# Fitting a minibinder to profilin

How does a small helical protein grip a surface that is both greasy and charged? The site here, on the actin-binding protein profilin from Anaeramoeba flamelloides, spreads across strands, helices and loops, mixing leucine and methionine with arginine and lysine. A binder must cover the nonpolar parts without stranding the charges.

Target sequence: MSWQEYLNNNLVNTGTVSSACILSLTGEMYASSEDFSLSSGEGHKLVQAFEDYTTILATGFYVSEQKFMVSRAEQNMILGRAGEKGIICIKTNQTIVVGIYNENTLEALKSVKKLAGYLTKQEY

Starting 87-residue minibinder: DREIEFLMQDLMAAPLFDVDDEDEAAAILEDPDFQRRVLRRFDRRYRRLRRRYGDRLSRQEIVERLARVMERMKSRERAAAFERGNQ

Here is the predicted structure of the unmutated complex.
Amino acid sequence: MSWQEYLNNNLVNTGTVSSACILSLTGEMYASSEDFSLSSGEGHKLVQAFEDYTTILATGFYVSEQKFMVSRAEQNMILGRAGEKGIICIKTNQTIVVGIYNENTLEALKSVKKLAGYLTKQEY
Amino acid sequence: DREIEFLMQDLMAAPLFDVDDEDEAAAILEDPDFQRRVLRRFDRRYRRLRRRYGDRLSRQEIVERLARVMERMKSRERAAAFERGNQ
């Protein structure tokens, strides 16, 4: 199963997120939904954010040139907000799964968690 | 305005990360100890972010908004559980 098939089948097609991607731990895009893009350096900075939560809690972080302020950060999970848009980032051993959503945090979180868990079971 | 309620939703959703059952999630949202923990986390995060939101809300208004957000999330979880049980 390709990276794009993982993303589409387990996250995008659930309808719980408006856009999504899977990143490598170097910040490169393994797969993305059609509406998701990263500007140069955003992927790498997001990977670095998982190493230094103190900084992103103060400054936020950028995805698709949108600044998200952090609402919650834990060892492998970052939740952020940009107005009505929410973002969920979950790190696995070899990836970061990212979903952007508009309304239901818990519904979106369950979907992103499910894909991240599936990738973990596949040793990613 | 709405941003405050989204912050509250995020703070409630994160600790429910490992709870797969919708009825269990709804029960946790009703737990007064959980509600108090979320309020403490909100107070800390709101104080840090208050230049963005200002000091426009009283403590009573914060508590009332938190209760509304919790009720909406609980209702969504119970609705999801009901639909699952009807399949």

All structures here, and all judgments of whether binding rises, falls or holds, are computed rather than measured. Each round edits the running best and is compared with it.

## Round 1

Q: What's the predicted binding verdict on Asp10Ile?

A: Unfavorable: much weaker binding. Asp10, in the binder's first helix, hydrogen-bonds to the target's Ser71, Tyr101 and Thr105, forms a salt bridge with Arg81 and lies against Leu79. The variant has no reliable pose. Isoleucine offers neither charge nor side-chain hydrogen bonds, which probably leaves this polar pocket unsatisfied.

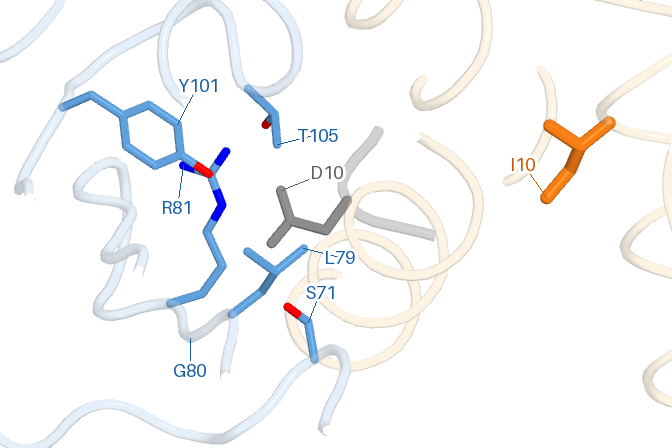
Asp10Ile overlaid on the earlier pose, old side chain gray and new orange, with target residues including Ser71, Arg81, Tyr101 and Thr105 in blue. These views use one predicted model apiece and draw its polar contacts as dashes; some don't hold up in repeat predictions, and the text doesn't count them.

## Round 2

Q: How is predicted binding affected by Glu22Leu?

A: Very negatively. Glu22, in the binder's second helix, only grazes the target's Lys110, yet with leucine the complex becomes uncertain. An acid may help near this lysine even without a firm salt bridge.

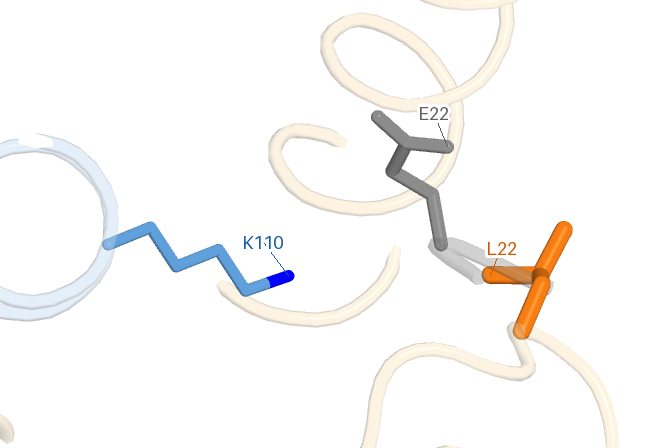
Glu22Leu with the target's Lys110.

## Round 3

Q: Would Glu22Arg be expected to help or hurt the interaction?

A: Hurt, plainly, and no dependable pose emerges. Both replacements remove a negative charge near the target's Lys110, a plausible common cause. The contacts do not explain why arginine, which could repel lysine, costs less than leucine.

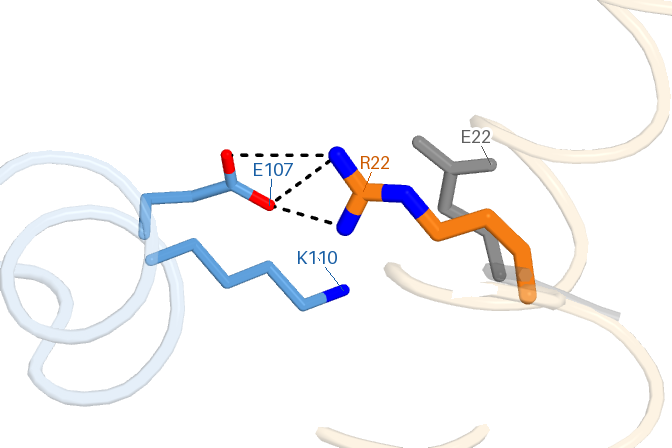
Glu22Arg with the target's Glu107 and Lys110.

## Round 4

Q: Give a prediction for Leu16Phe/Arg45His: tighter, looser or the same binding?

A: Much looser, with the binder's placement in doubt. Its Leu16, ending the first helix, rests against the target's Leu106, while Arg45 in the third helix skims the target's Leu57, Val70 and Ser71. Phenylalanine may crowd the leucine contact and histidine may lack arginine's reach, but their effects cannot be separated.

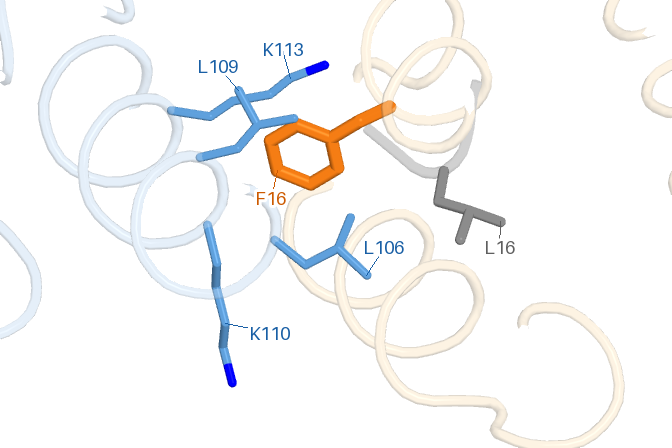
Leu16Phe with the target's Leu106, Leu109, Lys110 and Lys113.

## Round 5

Q: Say we put Arg2Lys/Leu16Ala into the binder. Predicted gain, loss or no real change?

A: A large loss, and no trustworthy pose. Arg2, at the start of the binder's first helix, forms a salt bridge with the target's Glu84. Lysine keeps the charge but changes the geometry, while alanine at 16 removes most of the side chain that meets the target's Leu106. Either could be responsible.

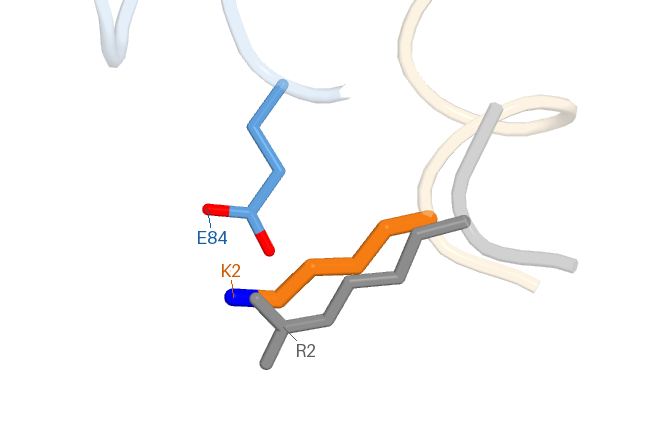
Arg2Lys with the target's Glu84.

## Round 6

Q: What's the computed binding verdict on Glu3Tyr/Met73Gln?

A: Strongly unfavorable, with the docking unresolved. The binder's Glu3 lies against the target's Gly83 loop, and Met73 reaches from the fourth helix to the target's Leu106. A bulky ring may fit the loop poorly, or a polar amide may suit leucine badly; this pair cannot tell us which.

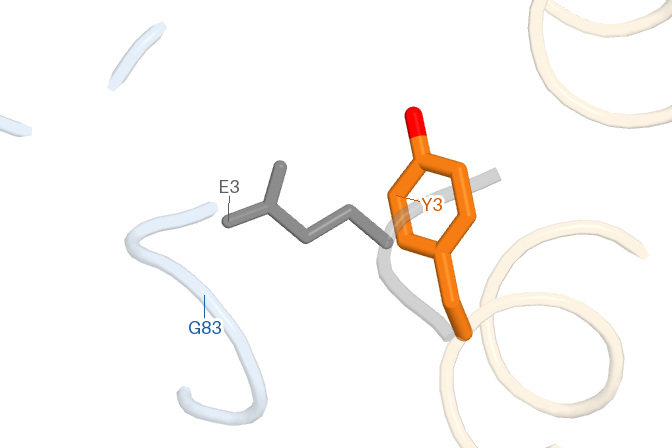
Glu3Tyr with the target's Gly83.

## Round 7

Q: How does Arg76Pro affect modelled binding?

A: Very negatively, leaving no convincing pose. The binder's Arg76 only brushes the target's Asn104, but it sits within the fourth helix. Proline cannot donate a backbone hydrogen bond and probably distorts that helix, which presents Met73 and Glu77 to the target's Leu106 and Lys110.

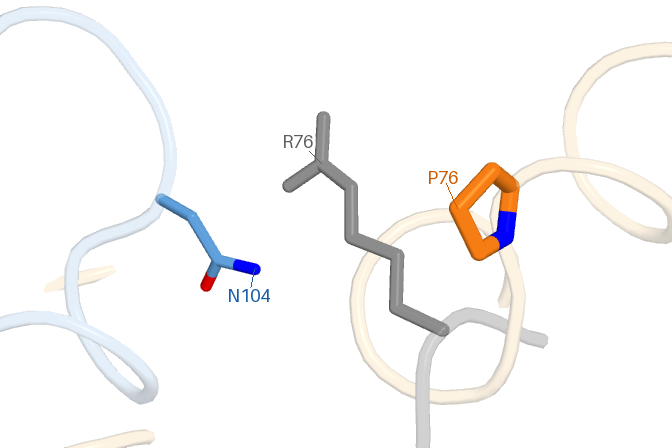
Arg76Pro overlaid on the earlier pose, with the target's Asn104.

## Round 8

Q: Would Phe17Tyr/Val63Leu help or hurt the predicted interaction?

A: Help, plainly. In the loop after the binder's first helix, Tyr17 nestles among the target's Met77, Ile90, Leu109 and Lys113 as phenylalanine did, keeping the backbone hydrogen bond to Lys113. Position 63, in the fourth helix, makes no lasting target contact with either side chain. Elsewhere, the binder's Gln9 gains a hydrogen bond to the side chain of the target's Thr105. Neither edit can be credited alone, and both enter the running best.

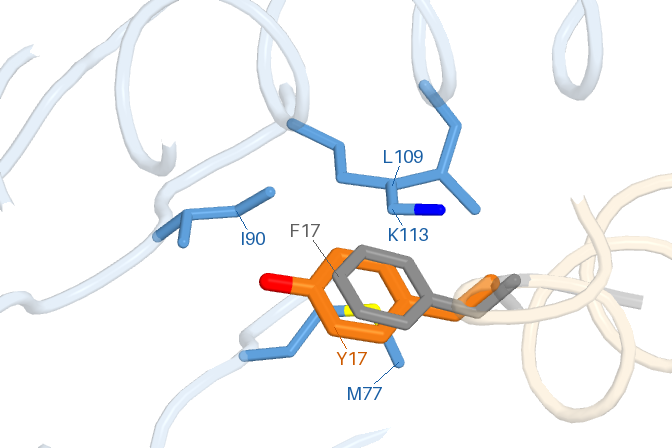
Phe17Tyr with the target's Met77, Ile90, Leu109 and Lys113.

## Round 9

Q: Give a verdict on Pro15Ala: is modelled binding tighter, looser or the same?

A: Much tighter, and the edit joins the running best. Neither residue makes a persistent target contact, so contacts do not explain the gain. Alanine favors helices and may steady the end of the binder's first helix, just ahead of Leu16 and Tyr17.

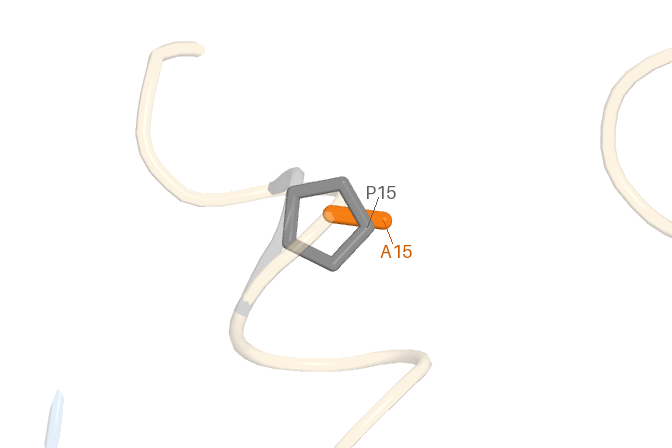
Pro15Ala, with no target residue near enough to draw.

## Round 10

Q: Say we introduce Phe6Gln/Asp43Arg. Expected gain, loss or no real change in binding?

A: No real change, so the pair is not kept. Phe6, in the binder's first helix, leans on the target's Arg81 and Glu84; glutamine retains only Arg81. Position 43, in the third helix, stays clear of the target, and the binder's Gln9 shifts a hydrogen bond from the target's Thr105 side chain to its backbone. The ring seems dispensable, unless Asp43Arg offsets its loss.

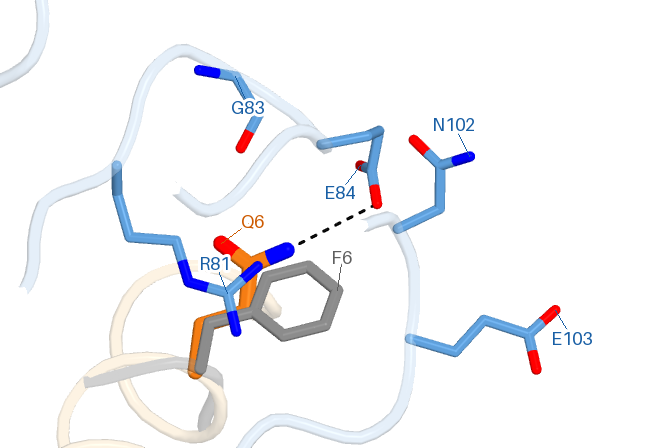
Phe6Gln with target residues including Arg81, Gly83 and Glu84.

## Round 11

Q: What's the predicted verdict on Tyr17Asp?

A: Unfavorable: far weaker binding, with no settled pose. Aspartate might seem a partner for the target's Lys113, but the binder's ring also covers the target's Met77, Ile90 and Leu109. A short, charged side chain probably cannot fill that greasy space.

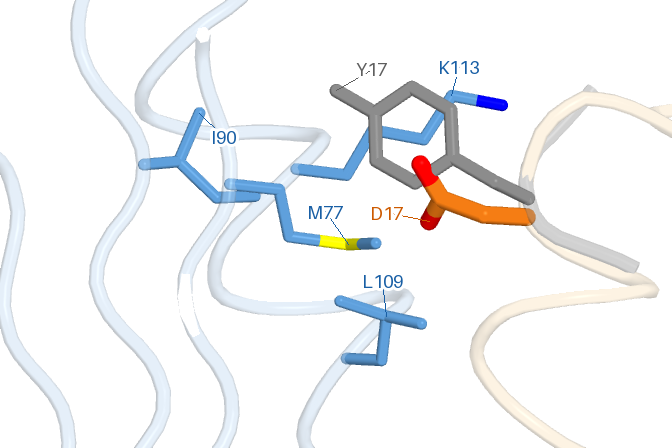
Tyr17Asp overlaid on the earlier pose, with the target's Met77, Ile90, Leu109 and Lys113.

## Round 12

Q: How is computed binding affected by Tyr17Asn?

A: Very negatively, and the pose is again uncertain. Asparagine resembles aspartate without the charge, so charge alone is unlikely to be the problem. Both lack the broad nonpolar face that phenylalanine and tyrosine offer this target pocket.

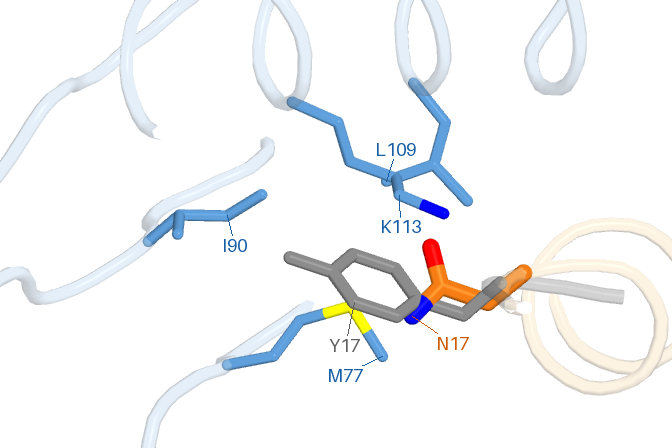
Tyr17Asn with the target's Met77, Ile90, Leu109 and Lys113.

## Round 13

Q: Would Leu7Met/Arg41Met be expected to help or hurt?

A: Hurt, badly. In the binder's first helix, Met7 extends leucine's contact with the target's Ser71 to Met69 and Arg81. In the third helix, Arg41 lies against the target's Arg72 despite their like charges, whereas Met41 hardly reaches it. Farther off, the binder's Tyr17 loses the target's Ile90 and its backbone hydrogen bond to Lys113, and the binder's Asp20 loses its salt bridge to that lysine. The loop's loosened grip may outweigh the new contacts, though neither edit is isolated.

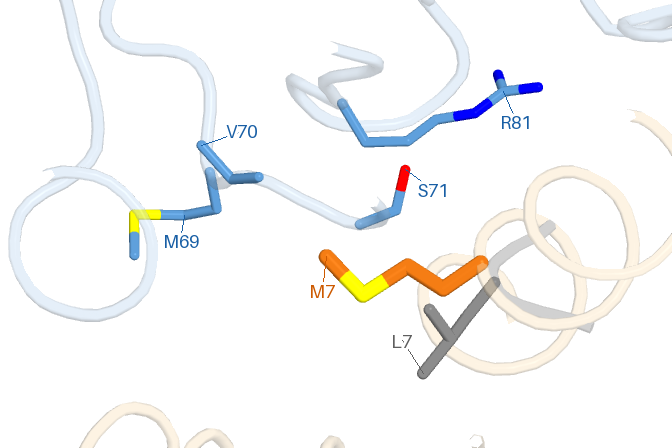
Leu7Met with the target's Met69, Val70, Ser71 and Arg81.

## Round 14

Q: Give a prediction for Arg41Trp: tighter, looser or the same binding?

A: Much looser, with no reliable placement. Tryptophan removes the like-charge pairing and could in principle stack against the target's Arg72, yet no benefit appears. Arginine's shape, or a role within the binder, may matter more than the repulsion.

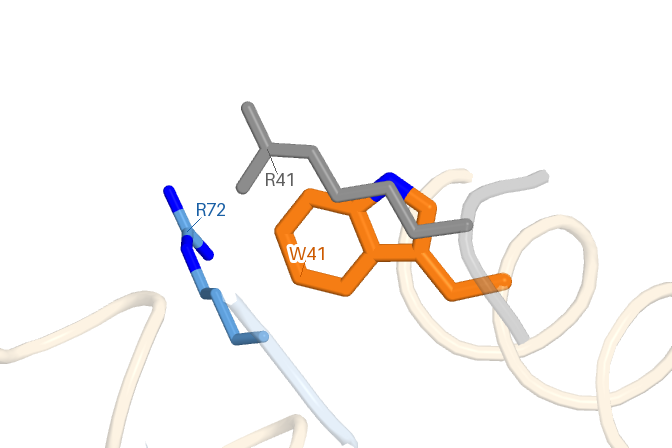
Arg41Trp with the target's Arg72.

## Round 15

Q: Say we build in Asp18Asn/Arg41Glu. Predicted gain, loss or no real change?

A: A large loss, and the pose is unclear. Glu41 offers the target's Arg72 an opposite charge, while Asn18 neutralizes a binder loop residue that lightly touches the target's Lys113. The blame cannot be divided, but every variant replacing Arg41 so far has fared poorly.

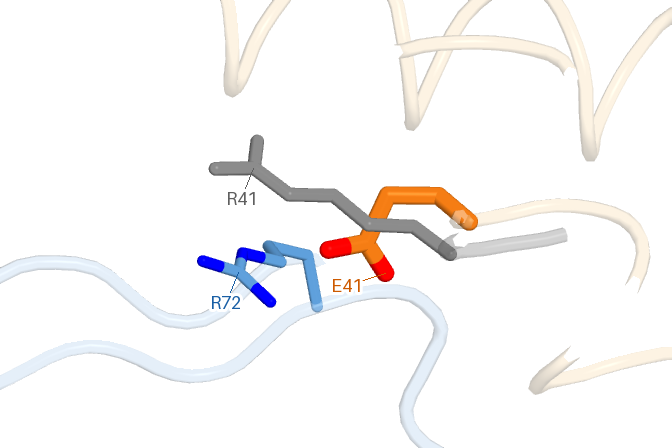
Arg41Glu overlaid on the earlier pose, with the target's Arg72.

## Round 16

Q: What's the modelled binding verdict on Asp20Ser?

A: Unfavorable: much weaker, without a dependable pose. The binder's Asp20 forms a salt bridge with the target's Lys113. Short, neutral serine cannot replace it, which probably loosens the loop carrying Tyr17.

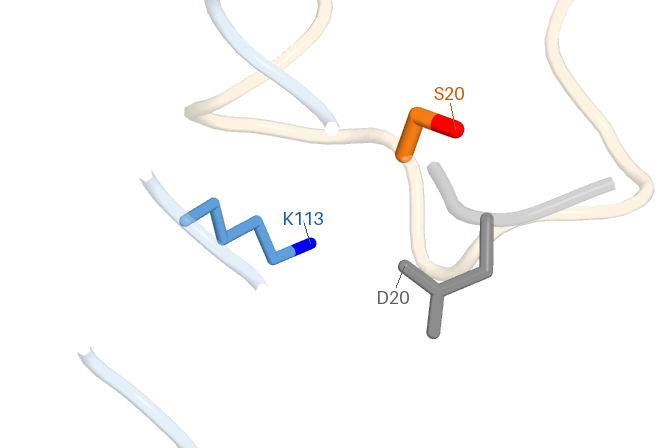
Asp20Ser overlaid on the earlier pose, with the target's Lys113.

## Round 17

Q: How is predicted binding affected by Phe6Gln/Lys74Tyr?

A: Very negatively, with the complex unresolved. Glutamine again replaces the ring beside the target's Arg81 and Glu84, while Lys74, in the binder's fourth helix, has no stable target contact. Phe6Gln was tolerated in round 10, so suspicion falls on Lys74Tyr or the combination, for reasons the contacts do not reveal.

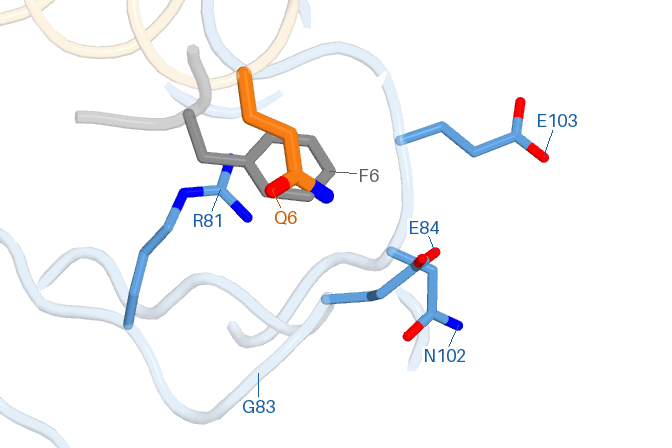
Phe6Gln with target residues including Arg81, Glu84 and Glu103.

## The resulting design

The overall best comes from round 9 and carries Pro15Ala/Phe17Tyr/Val63Leu. It is predicted to bind far better than the start, with a confidently modelled interface.

Final sequence: DREIEFLMQDLMAAALYDVDDEDEAAAILEDPDFQRRVLRRFDRRYRRLRRRYGDRLSRQEILERLARVMERMKSRERAAAFERGNQ

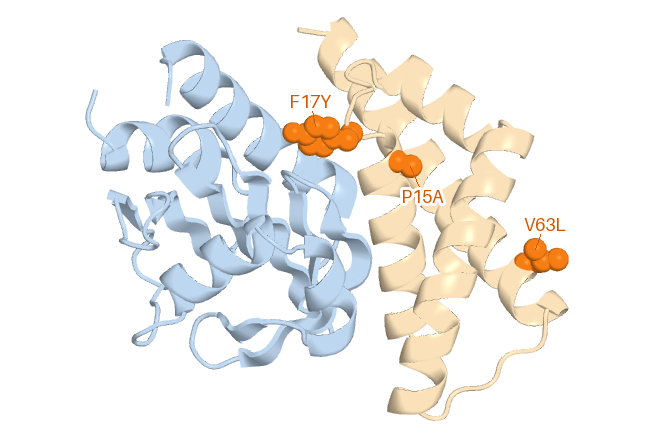
The final complex, target pale blue and binder pale orange, with side chains changed from the start as orange spheres.

## What this target wants

The predictions favor two anchors on the binder. One is Asp10, a small acid meeting the target's Ser71, Arg81 and Thr105, with Gln9 hydrogen-bonding alongside. The other is an aromatic ring at 17 against the target's Met77, Ile90 and Leu109, supported by Asp20's salt bridge to Lys113.

Around these, the favored design covers the target's Leu106 with nonpolar Ala13, Leu16 and Met73, pairs Arg2 with the target's Glu84, and places Glu77 against the target's Lys110. Arg45 hydrogen-bonds to the target's backbone at Leu57 and Val70. These supporting positions are less certain, since none was changed alone.

The predictions also favor keeping Glu22 acidic, keeping Arg41 despite its like-charged neighbor, and using helix-friendly alanine at 15. They argue against proline at 15 or 76, a greasy residue at 10, small polar residues at 17, and giving up the charge at 20.